# Nanobody substitutions against a bacterial plasmid stabilization protein

The target is a bacterial plasmid stabilization protein.

Target sequence: MRMIELLDAAEEDLARGAAFYASQSPGLGEYFLDALFSDIDSLLLYAGVHEEHHGFHRLLSRRFPFAIYYRADDEIIRVYAILDCRQAPGPLATRLSIPDE

Starting nanobody, numbered sequentially along the chain: QVQLQESGGGLVQAGGSLRLSCTTSGFIFRLYIYSWFRQAPGEEREFVGEISKDGSTTRYADSVKGRFTISRDNAKNTFYLQMNSLKTEDTAVYYCAREKPLGVYSSDPEDYGPWGQGTQVTVSS

Every structure and every change in binding described here is computed, not measured.

1. In the starting binder, F27 grazes target E11 and Y32 hydrogen-bonds to it. What do F27→R and Y32→F do together? Result: Predicted binding is weaker, and the start remains the running best. The mutant cannot be placed reliably on the target, so its contacts are unknown. Phenylalanine lacks tyrosine's hydroxyl, which may cost the hydrogen bond, but either substitution could be responsible.

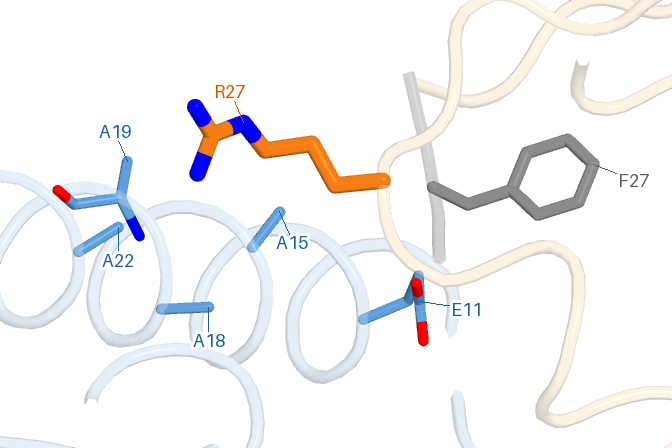
F27→R, laid onto the earlier pose near target E11, A15, A18, A19 and A22, with the old side chain gray, the new one orange and target residues blue. Only one of the repeated predictions is pictured each time, with dashes for its possible hydrogen bonds; the description keeps to bonds found in a majority of the models.

2. Binder F27 only brushes target E11, while P101 in the CDR3 loop rests on target M3. What follows from F27→W and P101→Y? Result: Predicted binding is much stronger, and this mutant becomes the running best. The pose shifts, and W27 lies against target A15, A18, A19, A22, G29, E30 and L33. Y101 covers the target's strand residues M3, I4, E5 and I76. Small helical alanines plausibly leave room for a broad ring, and both new side chains probably bury more surface, though their shares cannot be separated.

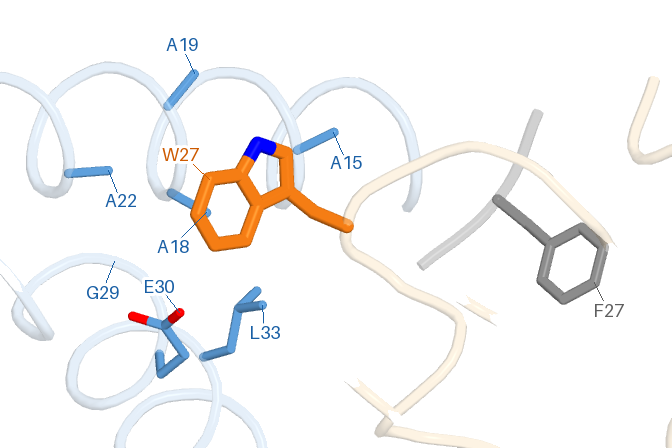
F27→W, with the old binder laid onto the new pose, near target A15, A18, A19, A22 and L33.

3. Binder R30 touches target E30 and L33 and forms a salt bridge with D34. Binder L102 contacts target I4, L6 and F37, and its backbone hydrogen-bonds to that of I4. How do R30→Y and L102→S fare? Result: The pair is predicted to weaken binding. Y30 keeps L33 and hydrogen-bonds to target D34 and the E30 backbone, while S102 retains only its backbone bond. Losing leucine's hydrophobic packing is a likely cost.

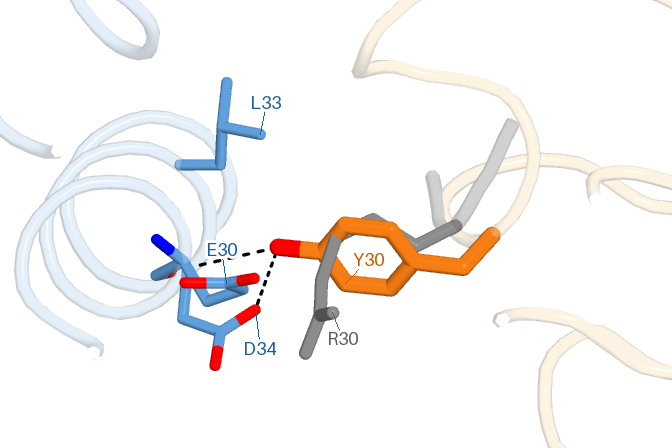
R30→Y beside target E30, L33 and D34.

4. Binder L31 leans on target F37, and Y101 on target M3, I4, E5 and I76. What happens with L31→V and Y101→R? Result: Predicted binding is weaker. V31 still reaches F37, and R101 keeps the tyrosine's partners while adding a salt bridge to target E5. It also comes close to target R78, so repulsion between like charges may offset the new bridge. The smaller valine may contribute too.

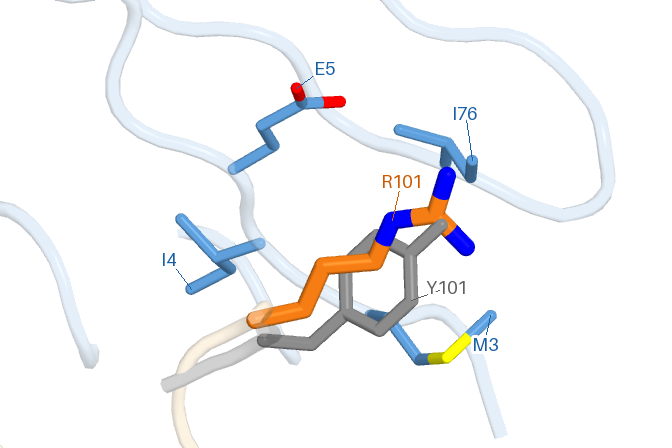
Y101→R beside target M3, I4, E5 and I76.

5. Binder R98 makes a salt bridge with target E11, and L102 sits among target I4, L6 and F37. What is the effect of R98→S with L102→R? Result: These substitutions are predicted to weaken binding greatly. S98 has no lasting contact, and binder R30 loses its bridge to target D34. R102 keeps the backbone bond and F37 and pairs with target D41, but no longer packs against I4 or L6. The new charge pair apparently cannot repay these losses.

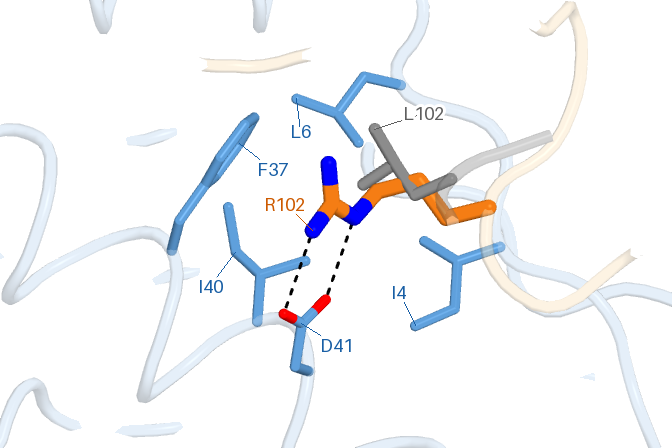
L102→R among target I4, L6, F37, I40 and D41.

6. Binder R30 and R98 form salt bridges with target D34 and E11, respectively. How does binding respond to R30→V and R98→H? Result: Predicted binding is about the same, and the running best is kept. V30 merely skims target L33, H98 skims target E11, and binder Y32 gains packing against E11. Both bridges are gone, which suggests that neither is indispensable in this setting.

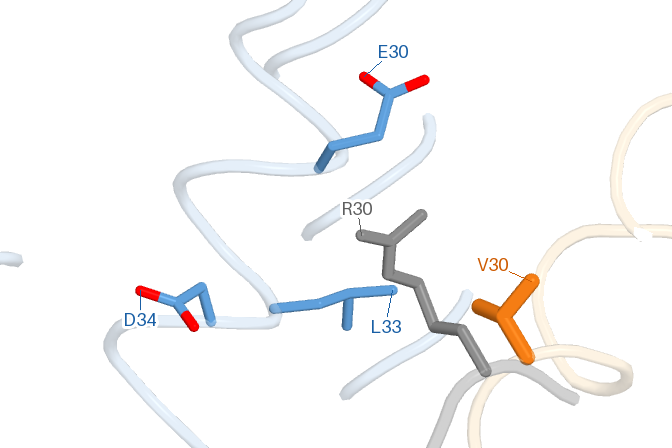
R30→V near target E30, L33 and D34.

7. Binder K53, in CDR2, touches target F37, as does L102, which also meets target I4 and L6. What comes of K53→Y and L102→I? Result: The mutant is predicted to bind more weakly. Both new residues keep the same partners, and the backbone bond to I4 survives, so the contacts do not explain the drop.

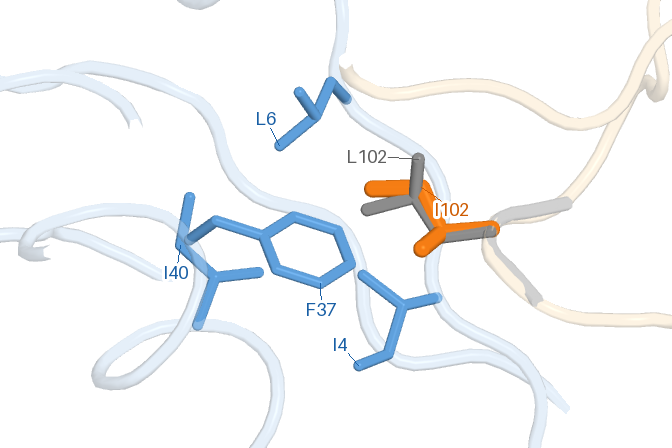
L102→I among target I4, L6, F37 and I40.

8. Binder W27 covers the target's alanine-rich patch, and K53 meets target F37. What if both become tyrosine, W27→Y and K53→Y? Result: Predicted binding is far weaker. Y53 stays on F37, but Y27 finds no stable contact. The previous mutant also carries K53→Y and loses less, so the vacated patch probably accounts for much of the damage.

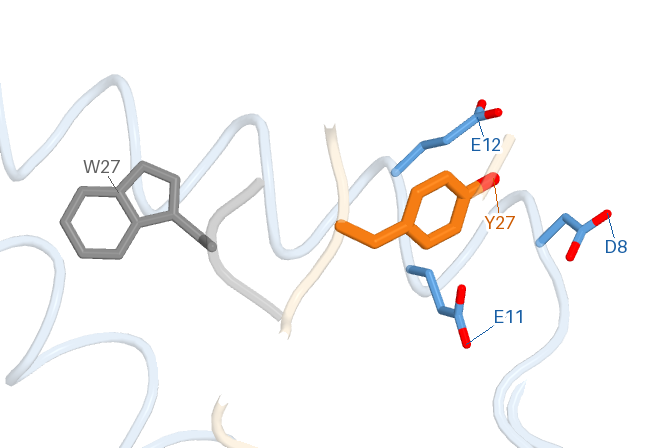
W27→Y, with the old binder laid onto the new pose, and target D8, E11 and E12.

9. Binder I28 rests against target E11, while Y101 spans target M3, I4, E5 and I76. Where do I28→L and Y101→G lead? Result: Together they are predicted to weaken binding. L28 keeps E11 and adds target L14, whereas G101 hardly reaches M3 and I4. Removing the ring from the target's strands is the likelier cause.

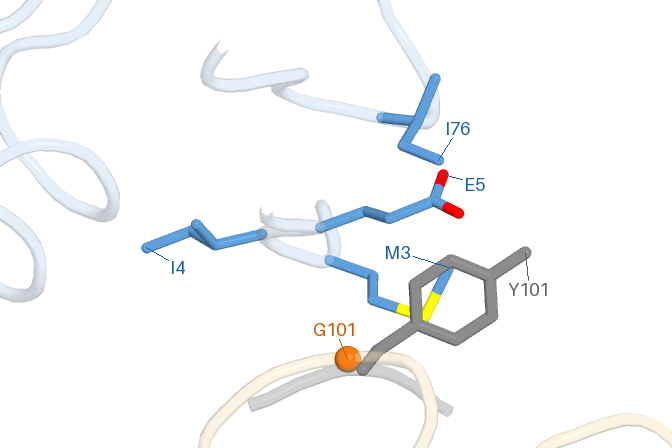
Y101→G beside target M3, I4, E5 and I76.

10. Binder K53 contacts target F37, and K100 lightly touches target I4 and E5. What do K53→S and K100→W change? Result: Binding is predicted to be weaker. Neither new residue holds a steady contact with the target. The lost packing on F37 may matter, and a large ring presumably offers little without a surface to lie on.

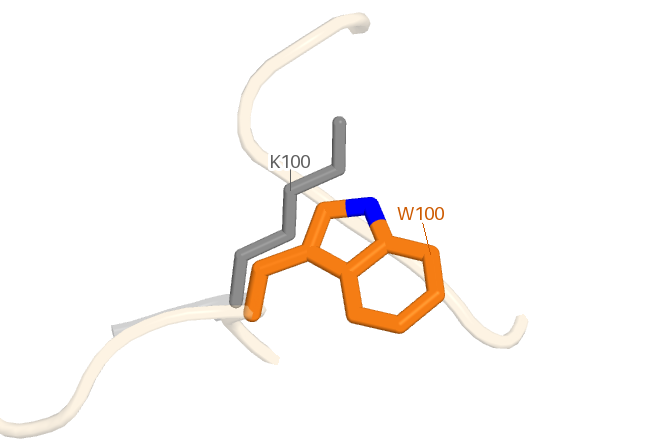
K100→W, with no target residue close enough to be drawn.

11. With binder W27 on the target's alanine patch and K53 on target F37, how do W27→F and K53→A compare? Result: Predicted binding is weaker than for the running best. F27 sits against target E11 instead of the patch, and A53 loses touch with the target. Binder I28 gains contacts, but R98 loses its bridge to E11 and L102 leaves target L6 and F37. Phenylalanine seems unable to hold the arrangement seen with tryptophan, though A53 may share the blame.

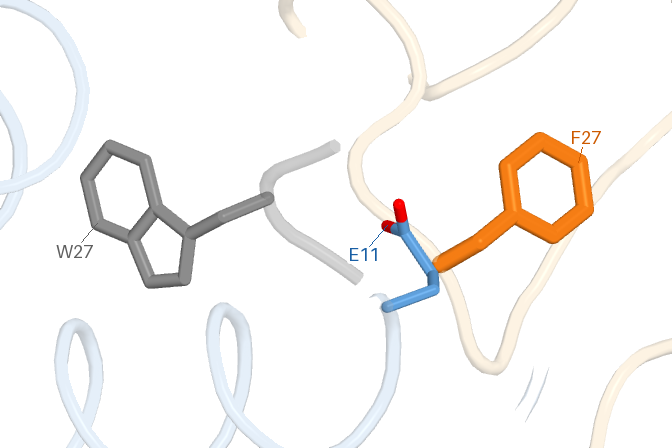
W27→F, with the old binder laid onto the new pose, beside target E11.

12. Binder K53 lies on target F37, and Y101 on target M3, I4, E5 and I76. What results from K53→M and Y101→V? Result: This pair is predicted to weaken binding sharply. M53 only grazes F37, and V101 keeps M3, I4 and E5 but falls short of I76. Thinner packing at both sites may contribute, although the contacts do not explain so large a loss.

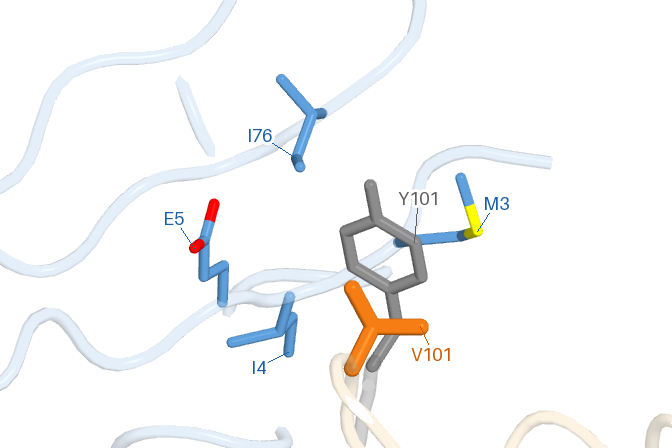
Y101→V beside target M3, I4, E5 and I76.

13. In the binder's CDR1 loop, I28 touches target E11 and L31 touches target F37. What happens with I28→T and L31→R? Result: The pair is predicted to strengthen binding and joins W27 and Y101 in the running best. T28 hydrogen-bonds to target E11 and packs against it and L33. R31 forms salt bridges with target E30 and D34, hydrogen-bonds to the E30 backbone, and lies along L33, D34 and F37. Binder R30 gains a bridge to target E30, while W27 leaves target A15 and L102 leaves F37. Arginine's long stem and charged tip plausibly suit this partly hydrophobic, partly acidic helix, but neither substitution is tested alone.

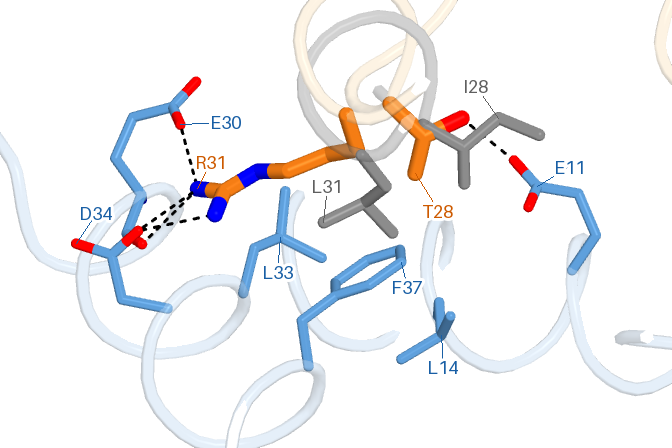
L31→R and I28→T with target E11, L14, E30, L33, D34 and F37.

14. Binder T28 hydrogen-bonds to target E11, and R31 pairs with target E30 and D34. What do T28→R and R31→D do? Result: Predicted binding is much weaker. R28 takes over the bridges to E30 and D34 but gives up E11, and D31 touches only target F37. Binder Q1, V2 and W27 also lose contacts. An aspartate near the acidic helix is probably repelled, and an arginine nearby does not appear to compensate.

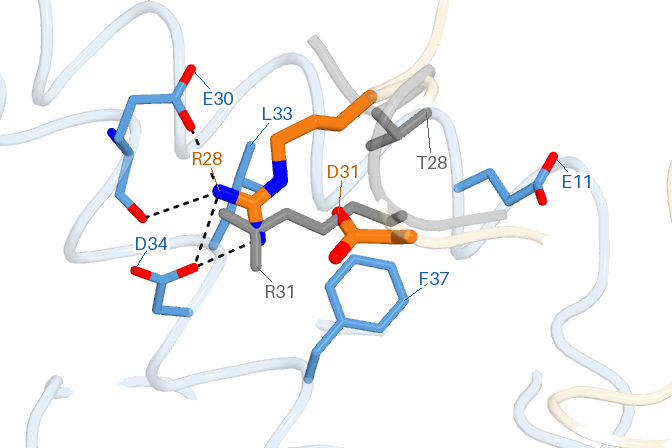
T28→R and R31→D with target E11, E30, L33, D34 and F37.

15. Binder R31 bridges to target E30 and D34, and Y101 now touches target M3, E5 and I76. How do R31→F and Y101→P fare? Result: They are predicted to weaken binding. F31 preserves packing against target L33, D34 and F37 but cannot form salt bridges, and P101 reaches only M3. Lost charge pairing, reduced strand coverage or both could be the reason.

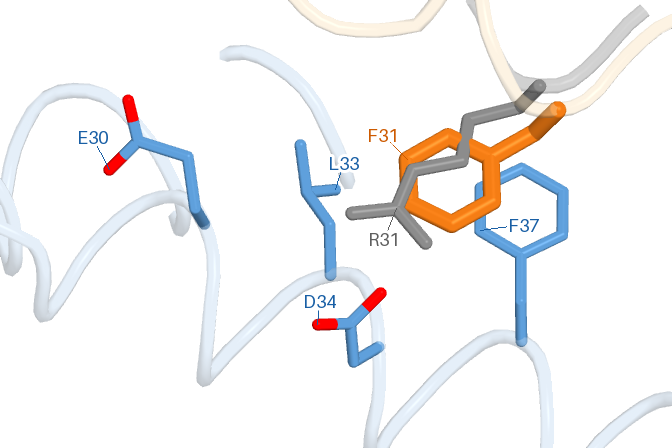
R31→F beside target E30, L33, D34 and F37.

16. Starting again from binder R31 on the target's acidic helix and Y101 on its strands, what about R31→Y and Y101→L? Result: Predicted binding is weaker. Y31 keeps the helix packing and hydrogen-bonds to target D34 and the E30 backbone, while L101 retains target M3, E5 and I76. The bridges from position 31 vanish, as does the one from binder R30 to target E30. Neutral hydrogen bonds may be a poor replacement for positive charge at 31, though L101 could also cost something.

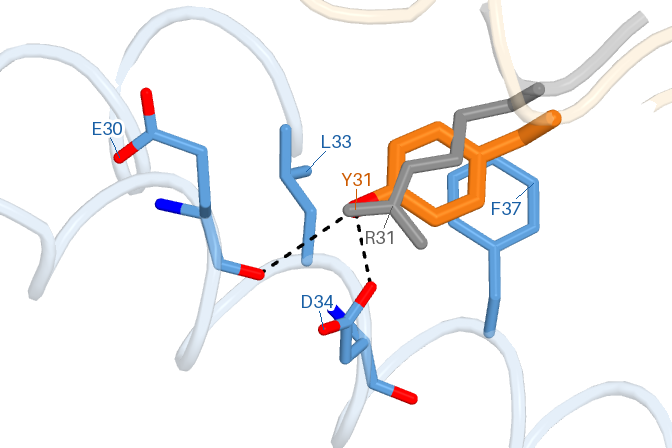
R31→Y beside target E30, L33, D34 and F37.

17. Binder R98 pairs with target E11, and Y101 contacts target M3, E5 and I76. What is the effect of R98→L and Y101→F? Result: A large weakening of binding is predicted, and the mutant has no trustworthy pose. Since the mutant with histidine at 98 holds level, a lost salt bridge alone is a doubtful explanation. A nonpolar residue beside E11, or the missing hydroxyl at 101, might matter.

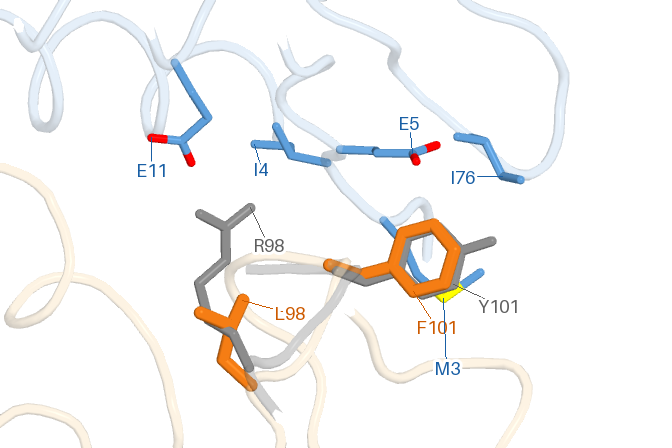
Y101→F and R98→L with target M3, I4, E5, E11 and I76.

18. Binder R30 bridges to target E30 and D34, while Y101 lies over target M3, E5 and I76. What follows from R30→E and Y101→P? Result: Predicted binding is far weaker, with a placement too uncertain to give contacts. Glutamate would face two acidic residues, so repulsion is a reasonable guess, added to any cost of removing the tyrosine.

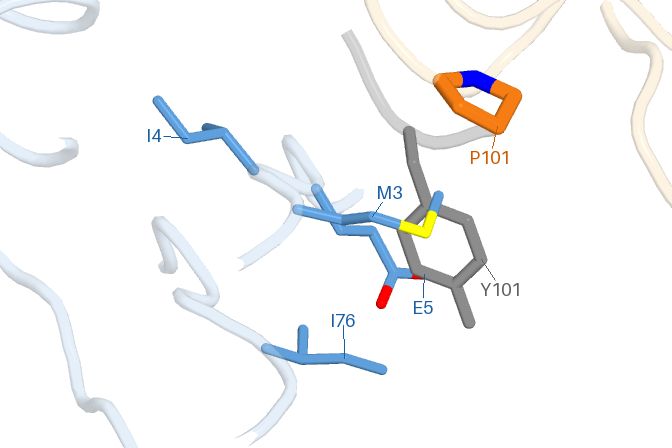
Y101→P with target M3, I4, E5 and I76.

19. Binder W27 rests on target A18, A19 and A22, while T28 hydrogen-bonds to target E11 and touches L33. What do W27→I and T28→M change? Result: Predicted binding is essentially unchanged, and the running best stays. I27 contacts target A18 and L33. M28 lacks the hydrogen bond but spreads over target E11, L14, A15, L33 and F37. Its wider packing may make up for the smaller residue at 27.

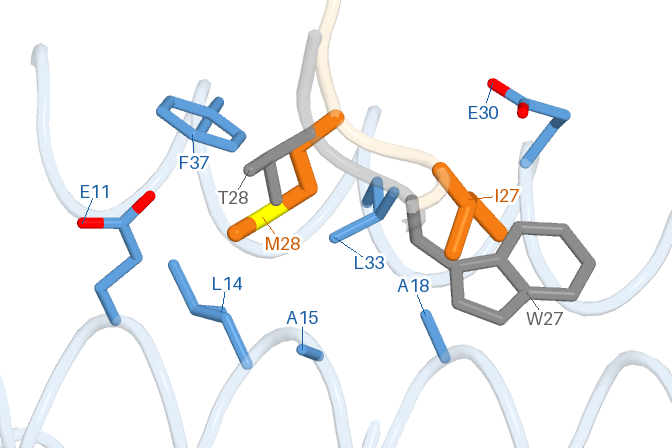
T28→M and W27→I with target E11, L14, A15, A18, E30, L33 and F37.

The best design overall is mutant 13, which carries F27→W, I28→T, L31→R and P101→Y. Its interface is modelled with confidence, and its predicted binding is much stronger than that of the start.

Final sequence: QVQLQESGGGLVQAGGSLRLSCTTSGWTFRRYIYSWFRQAPGEEREFVGEISKDGSTTRYADSVKGRFTISRDNAKNTFYLQMNSLKTEDTAVYYCAREKYLGVYSSDPEDYGPWGQGTQVTVSS

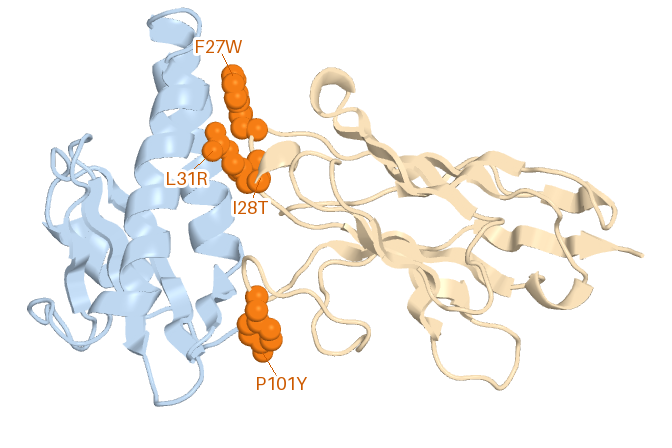
The whole final complex, with the target pale blue, the binder pale orange and side chains that differ from the start as orange spheres.

On the target's helices, the predictions favor hydrophobic coverage combined with positive charge. Tryptophan at binder position 27 suits the patch of target A18, A19 and A22, alongside a threonine at 28 that hydrogen-bonds to target E11. Isoleucine at 27 with methionine at 28 does about as well. Arginine at binder position 31 packs along target L33 and F37 while pairing with E30 and D34. Binder R30 adds bridges to those same acids, and Y32 and R98 engage target E11, although R30 and R98 can be replaced together by valine and histidine in one setting.

On the target's strands, the predictions favor tyrosine at binder position 101, over target M3, E5 and I76. They also favor leucine at 102, which packs against target I4 and L6 and bonds to the I4 backbone.

The predictions disfavor acidic residues at binder positions 30 and 31, phenylalanine or tyrosine in place of W27, small residues or arginine at 101, polar residues at 102, and serine or leucine at 98. Every mutant that replaces binder K53 also has weaker predicted binding. All these substitutions come in pairs, so each preference for a single position remains an inference.